The target is a DUF192 domain-containing protein from Syntrophothermus.

Target sequence: MLVINLTRNQVLAERAVYAGTFWSRFRGWMGKKTAEFGEALLLDPCRSVHTFWMRFPIDVVFVSADGLVVHVIEKMEPFRFSPVVRRAKLVIELPPGVVSRTGTRAGDRLMLQNSGGIFL

Starting minibinder: MSYSESMKEISEKQIKDLLKEALEFLEFTLKSDKLSKKEKKEMIKIFLKTADILEELIKKSEDPEFRKKALKILKEKRNDPEVIEAANSGVEKN

Computed backbone of the complex, before any changes:
């Protein structure tokens, strides 16, 4: 699944995967000592995350139901809770540095695209 | 603005959810046939660090029944022979 920042004309991820359960999130990042650029986890519905099973920091992007970025956390350290972001519908977990490299910030519009159609 | 009031209520739900995940994480770790001995040891250490943090958060809970039950469960898991064995690689035990 492709995640695009339409406002910045930047690709956030090329291989995003839905992680709707604890176990899919666990397998997505927990077994890794690093995250590779192009990867992402999509948590939906979701308004908060934690990093207690992580071995490396992640970038976290909170997105509304209509695809608007409503909050961003850069390099969220392991063993932490995020705030609850009331306006968020989904959360995108990214390798550290993707937010900085793309200039992604609150107010940007994202598009999620799958081979079967456009999500958002 | 009121930085502590909303955080307390959210923190209790987050604590309960994290505790459930921690117990599932440990059970998966202990029952896995696919993890090496070194990998199990590393995962048990992650559990123990999470449990340390959870215990401090649970002690601040305003729900006395939850505090008592949750701390008892974590104590029982720390006393699991496989958890003790994985944690004991050094000289000191206190």
């Amino acid at each position: 699944m492709l995640v695009i920042n339409l406002t910045r004309n930047q690709v956030l991820a090329e291989r995003a995967v839905y992680a709707g359960t604890f176990w899919s999130r666990f397998r997505g990042w927990m077994g890794k000592k690093t995250a590779e650029f192009g990867e992402a986890l999509l948590l939906d519905p979701c308004r908060s995350v934690h990093t207690f099973w992580m071995r490396f920091p992640i970038d976290v992007v909170f997105v509304s139901a209509d695809g608007l970025v409503v909050h961003v956390i850069e390099k969220m350290e392991p063993f932490r809770f995020s705030p609850v972001v009331r306006r968020a519908k989904l959360v995108i977990e990214l390798p550290p540095g993707v937010v900085s490299r793309t200039g992604t910030r609150a107010g940007d519009r994202l598009m999620l695209q799958n081979s079967g159609g456009i999500f958002l | 603005m009121s930085y502590s009031e909303s955080m307390k209520e959210i923190s209790e739900k987050q604590i309960k959810d994290l505790l459930k995940e921690a117990l599932e994480f440990l059970e998966f770790t202990l029952k896995s046939d696919k993890l090496s001995k070194k990998e199990k040891k590393e995962m048990i250490k992650i559990f123990l660090k999470t449990a340390d943090i959870l215990e401090e958060l649970i002690k601040k809970s305003e729900d006395p029944e939850f505090r008592k039950k949750a701390l008892k469960i974590l104590k029982e898991k720390r006393n699991d022979p496989e958890v003790i064995e994985a944690a004991n690689s050094g000289v000191e035990k206190n």

All structures and binding outcomes here come from computed models of the complex, not from measurements.

## Design 1: I10M+E42H

The binder's E42 forms a salt bridge with target R55, while I10 has no steady contact. What does I10M+E42H do?

Prediction: Binding is predicted to diminish sharply, and no reliable binding mode emerges. Losing the charge pair is a plausible cause, though neither swap is tested alone. The starting design remains the parent, the best so far.

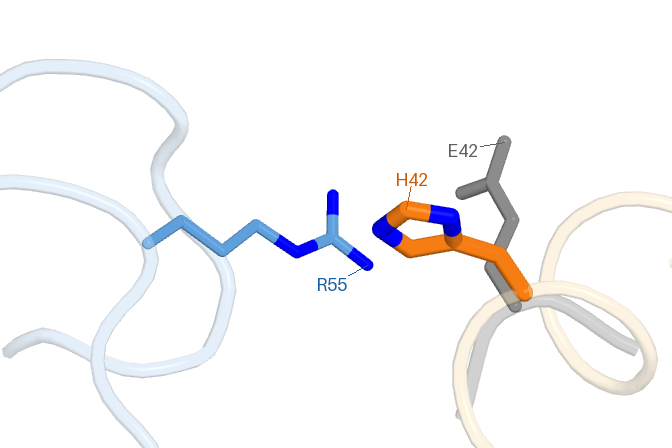
E42H overlaid on the parent's pose near target R55, with the old side chain gray, the new one orange and the target blue. These views use one predicted model apiece and draw its polar contacts as dashes; the text counts only contacts that most of the models share.

## Design 2: T50I

T50, on the binder's third helix, rests against target F52 and W53. How does T50I fare?

Prediction: It is expected to reduce affinity greatly, leaving the binder's placement uncertain. Isoleucine may be too bulky here, or the hydroxyl may matter.

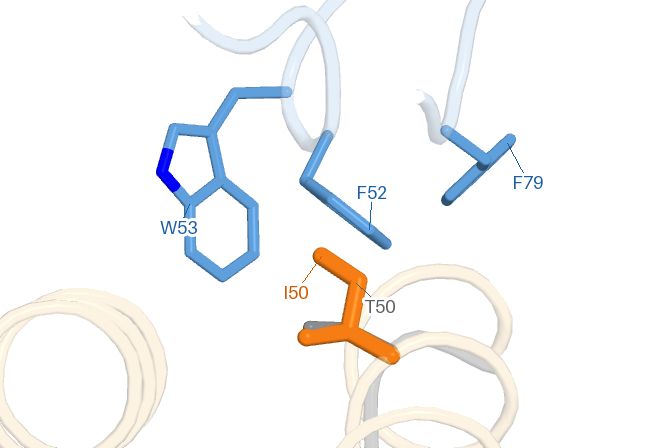
T50I overlaid on the parent's pose beside target F52, W53 and F79.

## Design 3: E21P+E24F

On the binder's second helix, E21 touches target F22 and W53 and hydrogen-bonds to H50 and W53. Binder E24 grazes target F22 and W23. What follows from E21P+E24F?

Prediction: The pair is predicted to be severely damaging, with no convincing complex. Proline cannot make those side-chain bonds and may distort the helix, though E24F could contribute.

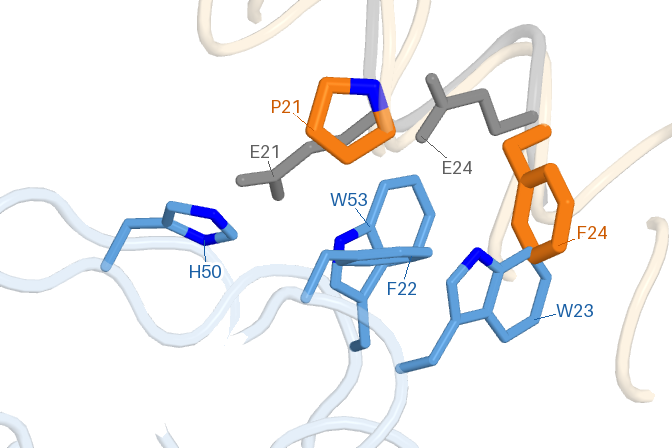
E21P+E24F overlaid on the parent's pose near target F22, W23, H50 and W53.

## Design 4: M7Y

M7, on the binder's first helix, makes no lasting target contact. Does M7Y change anything?

Prediction: The modelled interface improves, and this becomes the parent. Y7 lies against target F52 and F81 and hydrogen-bonds to the F79 backbone. Its ring and hydroxyl probably anchor the first helix to this aromatic patch.

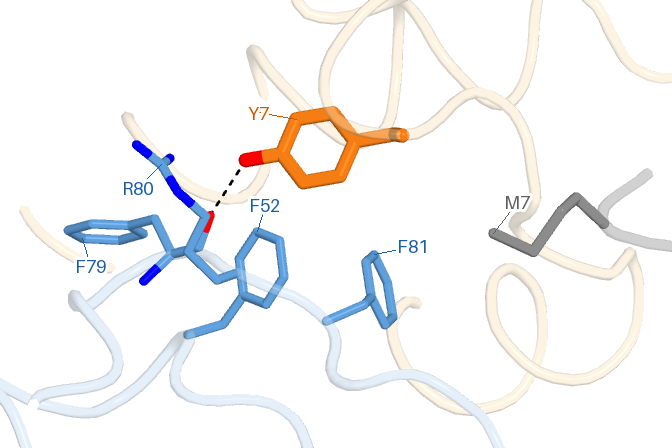
M7Y beside target F52, F79, R80 and F81, with the earlier binder overlaid on the new pose.

## Design 5: S6L

The neighboring binder residue, S6, has no steady partner on the target. What about S6L?

Prediction: This design is predicted to bind more weakly and is dropped. Leucine finds no partner either, so the contacts do not explain the loss.

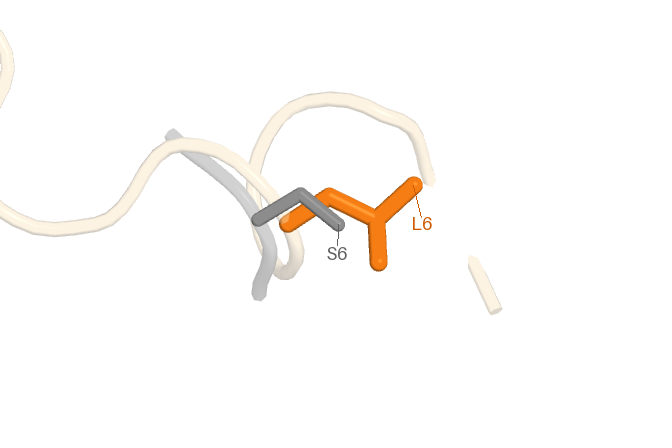
S6L, with no target residue near enough to draw.

## Design 6: M1Q+S6L+M43W

Binder M43, on the third helix, touches target F26, while M1 and S6 lack steady contacts. How does M1Q+S6L+M43W compare?

Prediction: The combination is expected to enhance affinity, and all three swaps carry forward. W43 reaches target F26 and M30. Binder Y3 gains hydrogen bonds to target R80 and the F79 backbone, while binder Y7 leaves target F52 and moves its backbone bond to F81. Since S6L alone is unfavorable, tryptophan's broad ring is a plausible contributor, but its effect is not isolated.

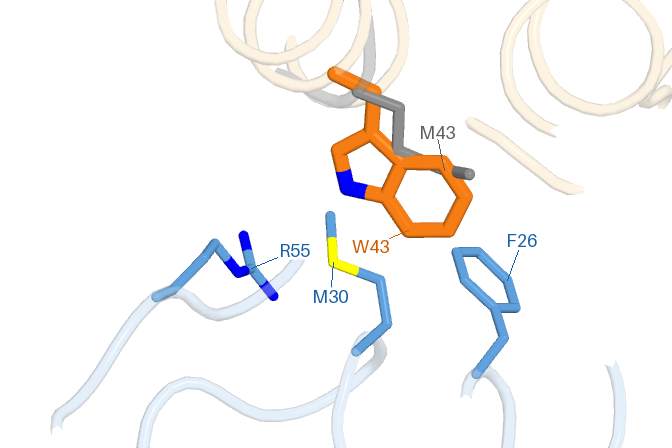
M43W with target F26, M30 and R55.

## Design 7: Y7M+E21S+W43F

Binder Y7 now contacts target R80 and F81, E21 bonds to target H50 and W53, and W43 covers target F26 and M30. What does Y7M+E21S+W43F bring?

Prediction: The modelled interface deteriorates drastically, and the binder has no dependable position. Serine is probably too short for glutamate's bonds, and the other swaps remove aromatic surface. Any could be responsible.

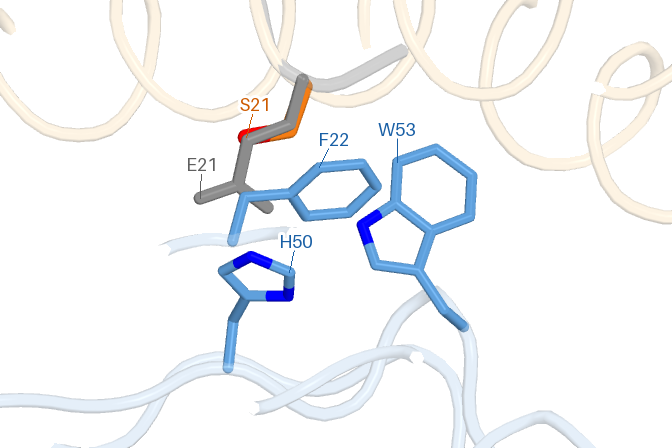
E21S overlaid on the parent's pose near target F22, H50 and W53.

## Design 8: Y7R+L18A

L18, on the binder's second helix, sits among target H50, F52, W53 and F81, and binder Y7 meets target R80 and F81. What happens with Y7R+L18A?

Prediction: A large drop in affinity is expected. R7 disengages, and A18 keeps only target F52 and F81. Binder Y3 loses its bonds and W43 loses target M30, although binder Q14 gains contacts with target F81 and S82. Alanine may leave a cavity, and target R80 may repel the arginine.

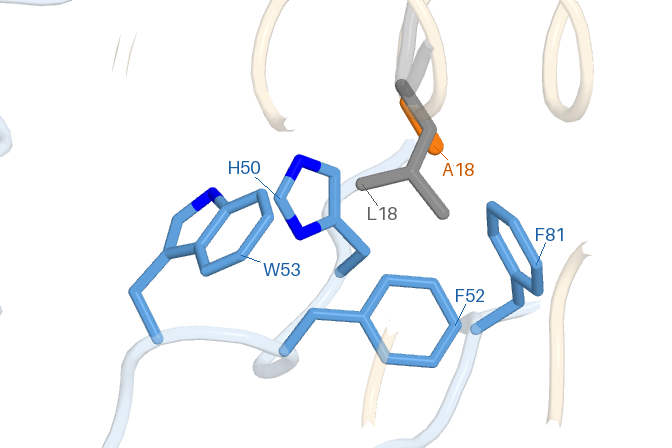
L18A among target H50, F52, W53 and F81.

## Design 9: Y7F+E12D+W43M

Binder Y7 bonds to the target's F81 backbone, W43 contacts target F26 and M30, and second-helix E12 has no steady partner. Where does Y7F+E12D+W43M lead?

Prediction: These swaps are predicted to be highly damaging, and no trustworthy arrangement appears. Losing tyrosine's hydroxyl, tryptophan's ring or both might explain it.

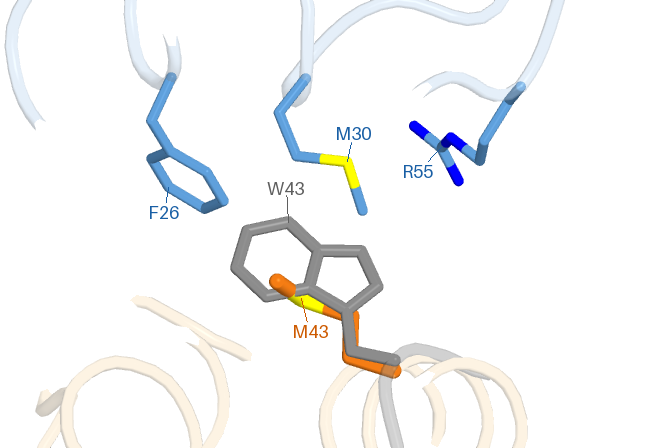
W43M overlaid on the parent's pose near target F26, M30 and R55.

## Design 10: I10V+S11T

In the loop between the binder's first two helices, I10 now touches target F81, while S11 lacks a steady contact. What is the effect of I10V+S11T?

Prediction: The pair is predicted to boost binding and joins the parent. V10 keeps target F81, and T11 brushes target V84. Binder L6 now meets target R80, and binder Y7 returns to target F52, moving its backbone bond from F81 to F79. Binder Y3 loses its bonds. Together, the swaps may reseat the first helix.

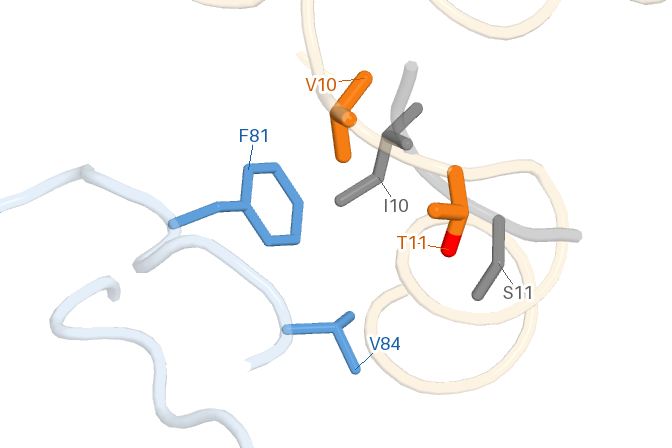
I10V+S11T with target F81 and V84.

## Design 11: L6F+E21Q

Binder L6 leans on target R80, and E21 touches target F22 and H50 while bonding to H50 and W53. How does L6F+E21Q do?

Prediction: It is expected to reduce affinity. F6 keeps its contact, and Q21 retains both hydrogen bonds, with packing shifted from target H50 to W53. Glutamate's charge may strengthen those bonds, but L6F could also be the cause.

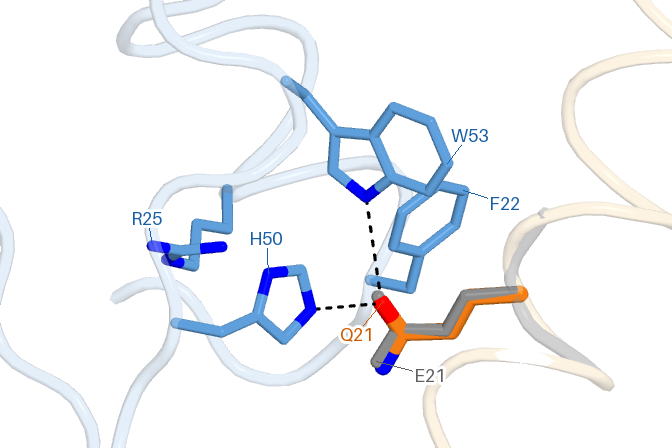
E21Q with target F22, R25, H50 and W53.

## Design 12: Q1M+V10A

Binder V10 touches target F81, and the terminal Q1 has no steady contact. What comes of Q1M+V10A?

Prediction: Weaker binding is predicted. A10 still reaches target F81, and M1 stays unengaged. Alanine may bury less of the ring, though the contacts give no clear answer.

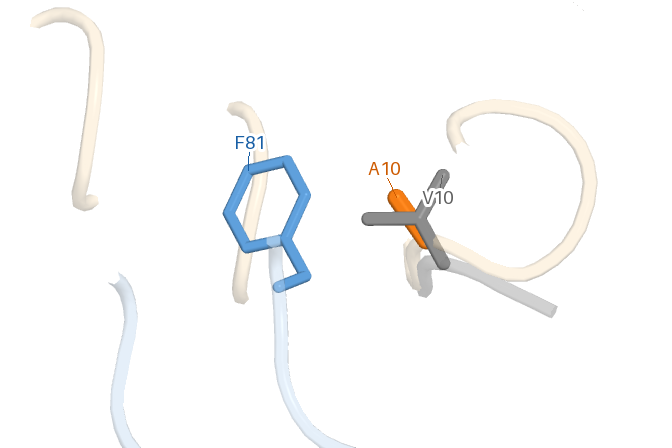
V10A beside target F81.

## Design 13: T50Y

Binder T50 still lies against target F52 and W53. How does the aromatic swap T50Y play out?

Prediction: The modelled interface deteriorates badly, with no credible docking. Isoleucine and tyrosine both exceed threonine in size, suggesting that space here is tight.

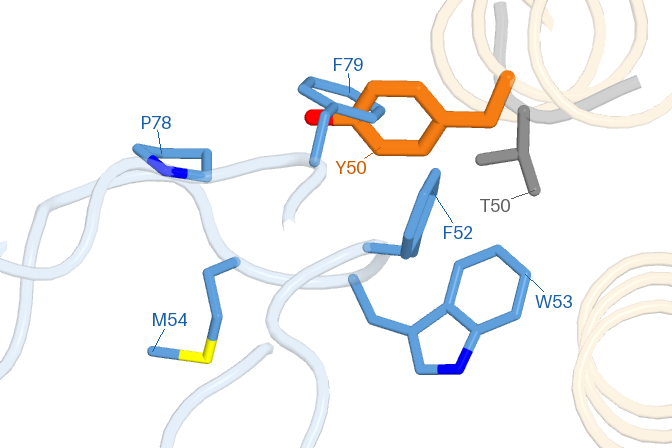
T50Y overlaid on the parent's pose near target F52, W53, M54, P78 and F79.

## Design 14: L18I

Binder L18 contacts target H50, F52, W53 and F81. Does L18I, a swap between isomers, matter?

Prediction: The design is predicted to bind far more weakly. I18 loses target W53 but keeps the other three. Branching nearer the backbone probably fits this pocket poorly.

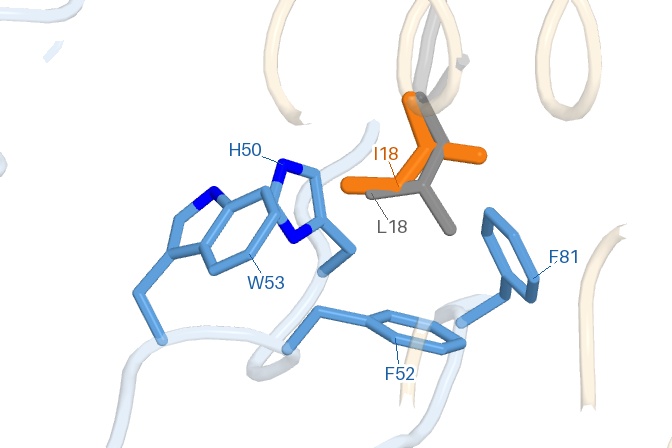
L18I among target H50, F52, W53 and F81.

## Design 15: Q14H+F28M+I53V

On the binder's second helix, Q14 touches target F81 and V84 and bonds to the S82 backbone, while F28 meets target W23 and F26. Third-helix I53 contacts target F52 and F79. What does Q14H+F28M+I53V do?

Prediction: Binding is predicted to diminish greatly. H14 keeps only target F81, and V53 loses target F79. M28 retains both partners, and binder W43 gains target G31. The lost bond and thinner packing may share the blame.

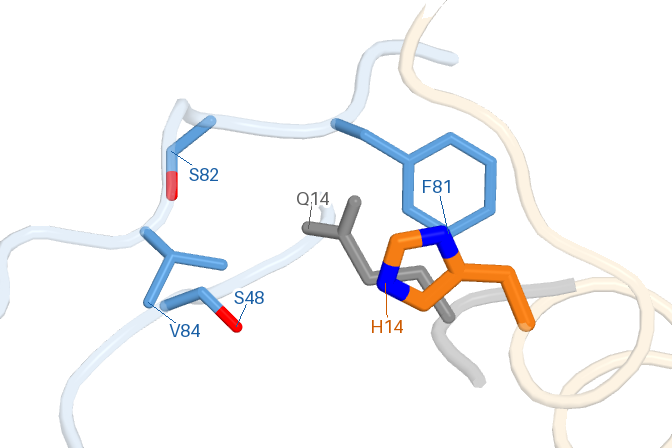
Q14H with target S48, F81, S82 and V84.

## Design 16: V10F

Binder V10 sits against target F81. What if V10F puts a ring there?

Prediction: The swap is predicted to be very damaging, leaving no well-defined complex. Phenylalanine may crowd the loop against the target.

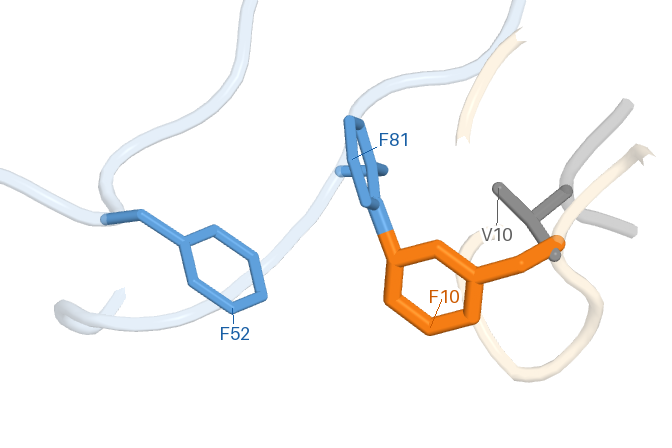
V10F overlaid on the parent's pose near target F52 and F81.

## What this target wants

Design 10 is the best overall. It carries M1Q+S6L+M7Y+I10V+S11T+M43W and is predicted to bind much more tightly than the start, with a confidently modelled interface.

Final sequence: QSYSELYKEVTEKQIKDLLKEALEFLEFTLKSDKLSKKEKKEWIKIFLKTADILEELIKKSEDPEFRKKALKILKEKRNDPEVIEAANSGVEKN

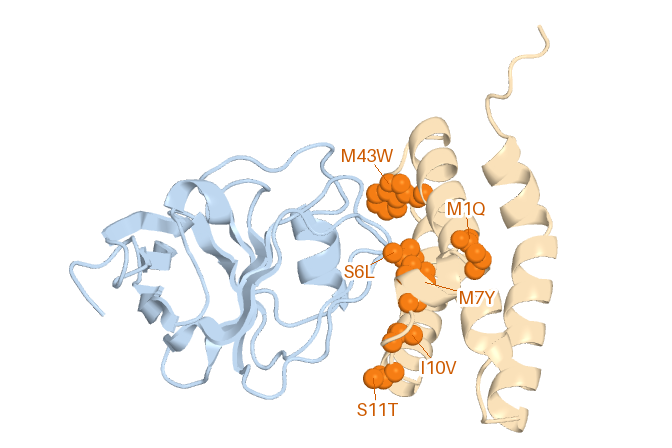
The final complex, with the target pale blue, the binder pale orange and side chains that differ from the start as orange spheres.

The predictions favor closely fitted nonpolar side chains over the target's aromatic surface. At the center, around target F52 and W53, they favor leucine at binder position 18 and a small threonine at 50. Binder A22, F25, F28, I46, K49 and I53 extend the packing, though none is tested alone.

Toward the edges, the models favor tyrosine at binder position 7, which offers both a ring and a hydrogen bond. Support for binder V10 with T11, and for W43 against target F26, comes from combined swaps. So does support for three polar anchors: binder E21 with target H50 and W53, binder Q14 with the target's S82 backbone, and binder E42 with target R55.

The predictions argue most directly against bulkier residues at binder position 50, phenylalanine at 10 and isoleucine at 18, and more tentatively against replacing the polar anchors. Fit appears to count for more than added hydrophobic bulk.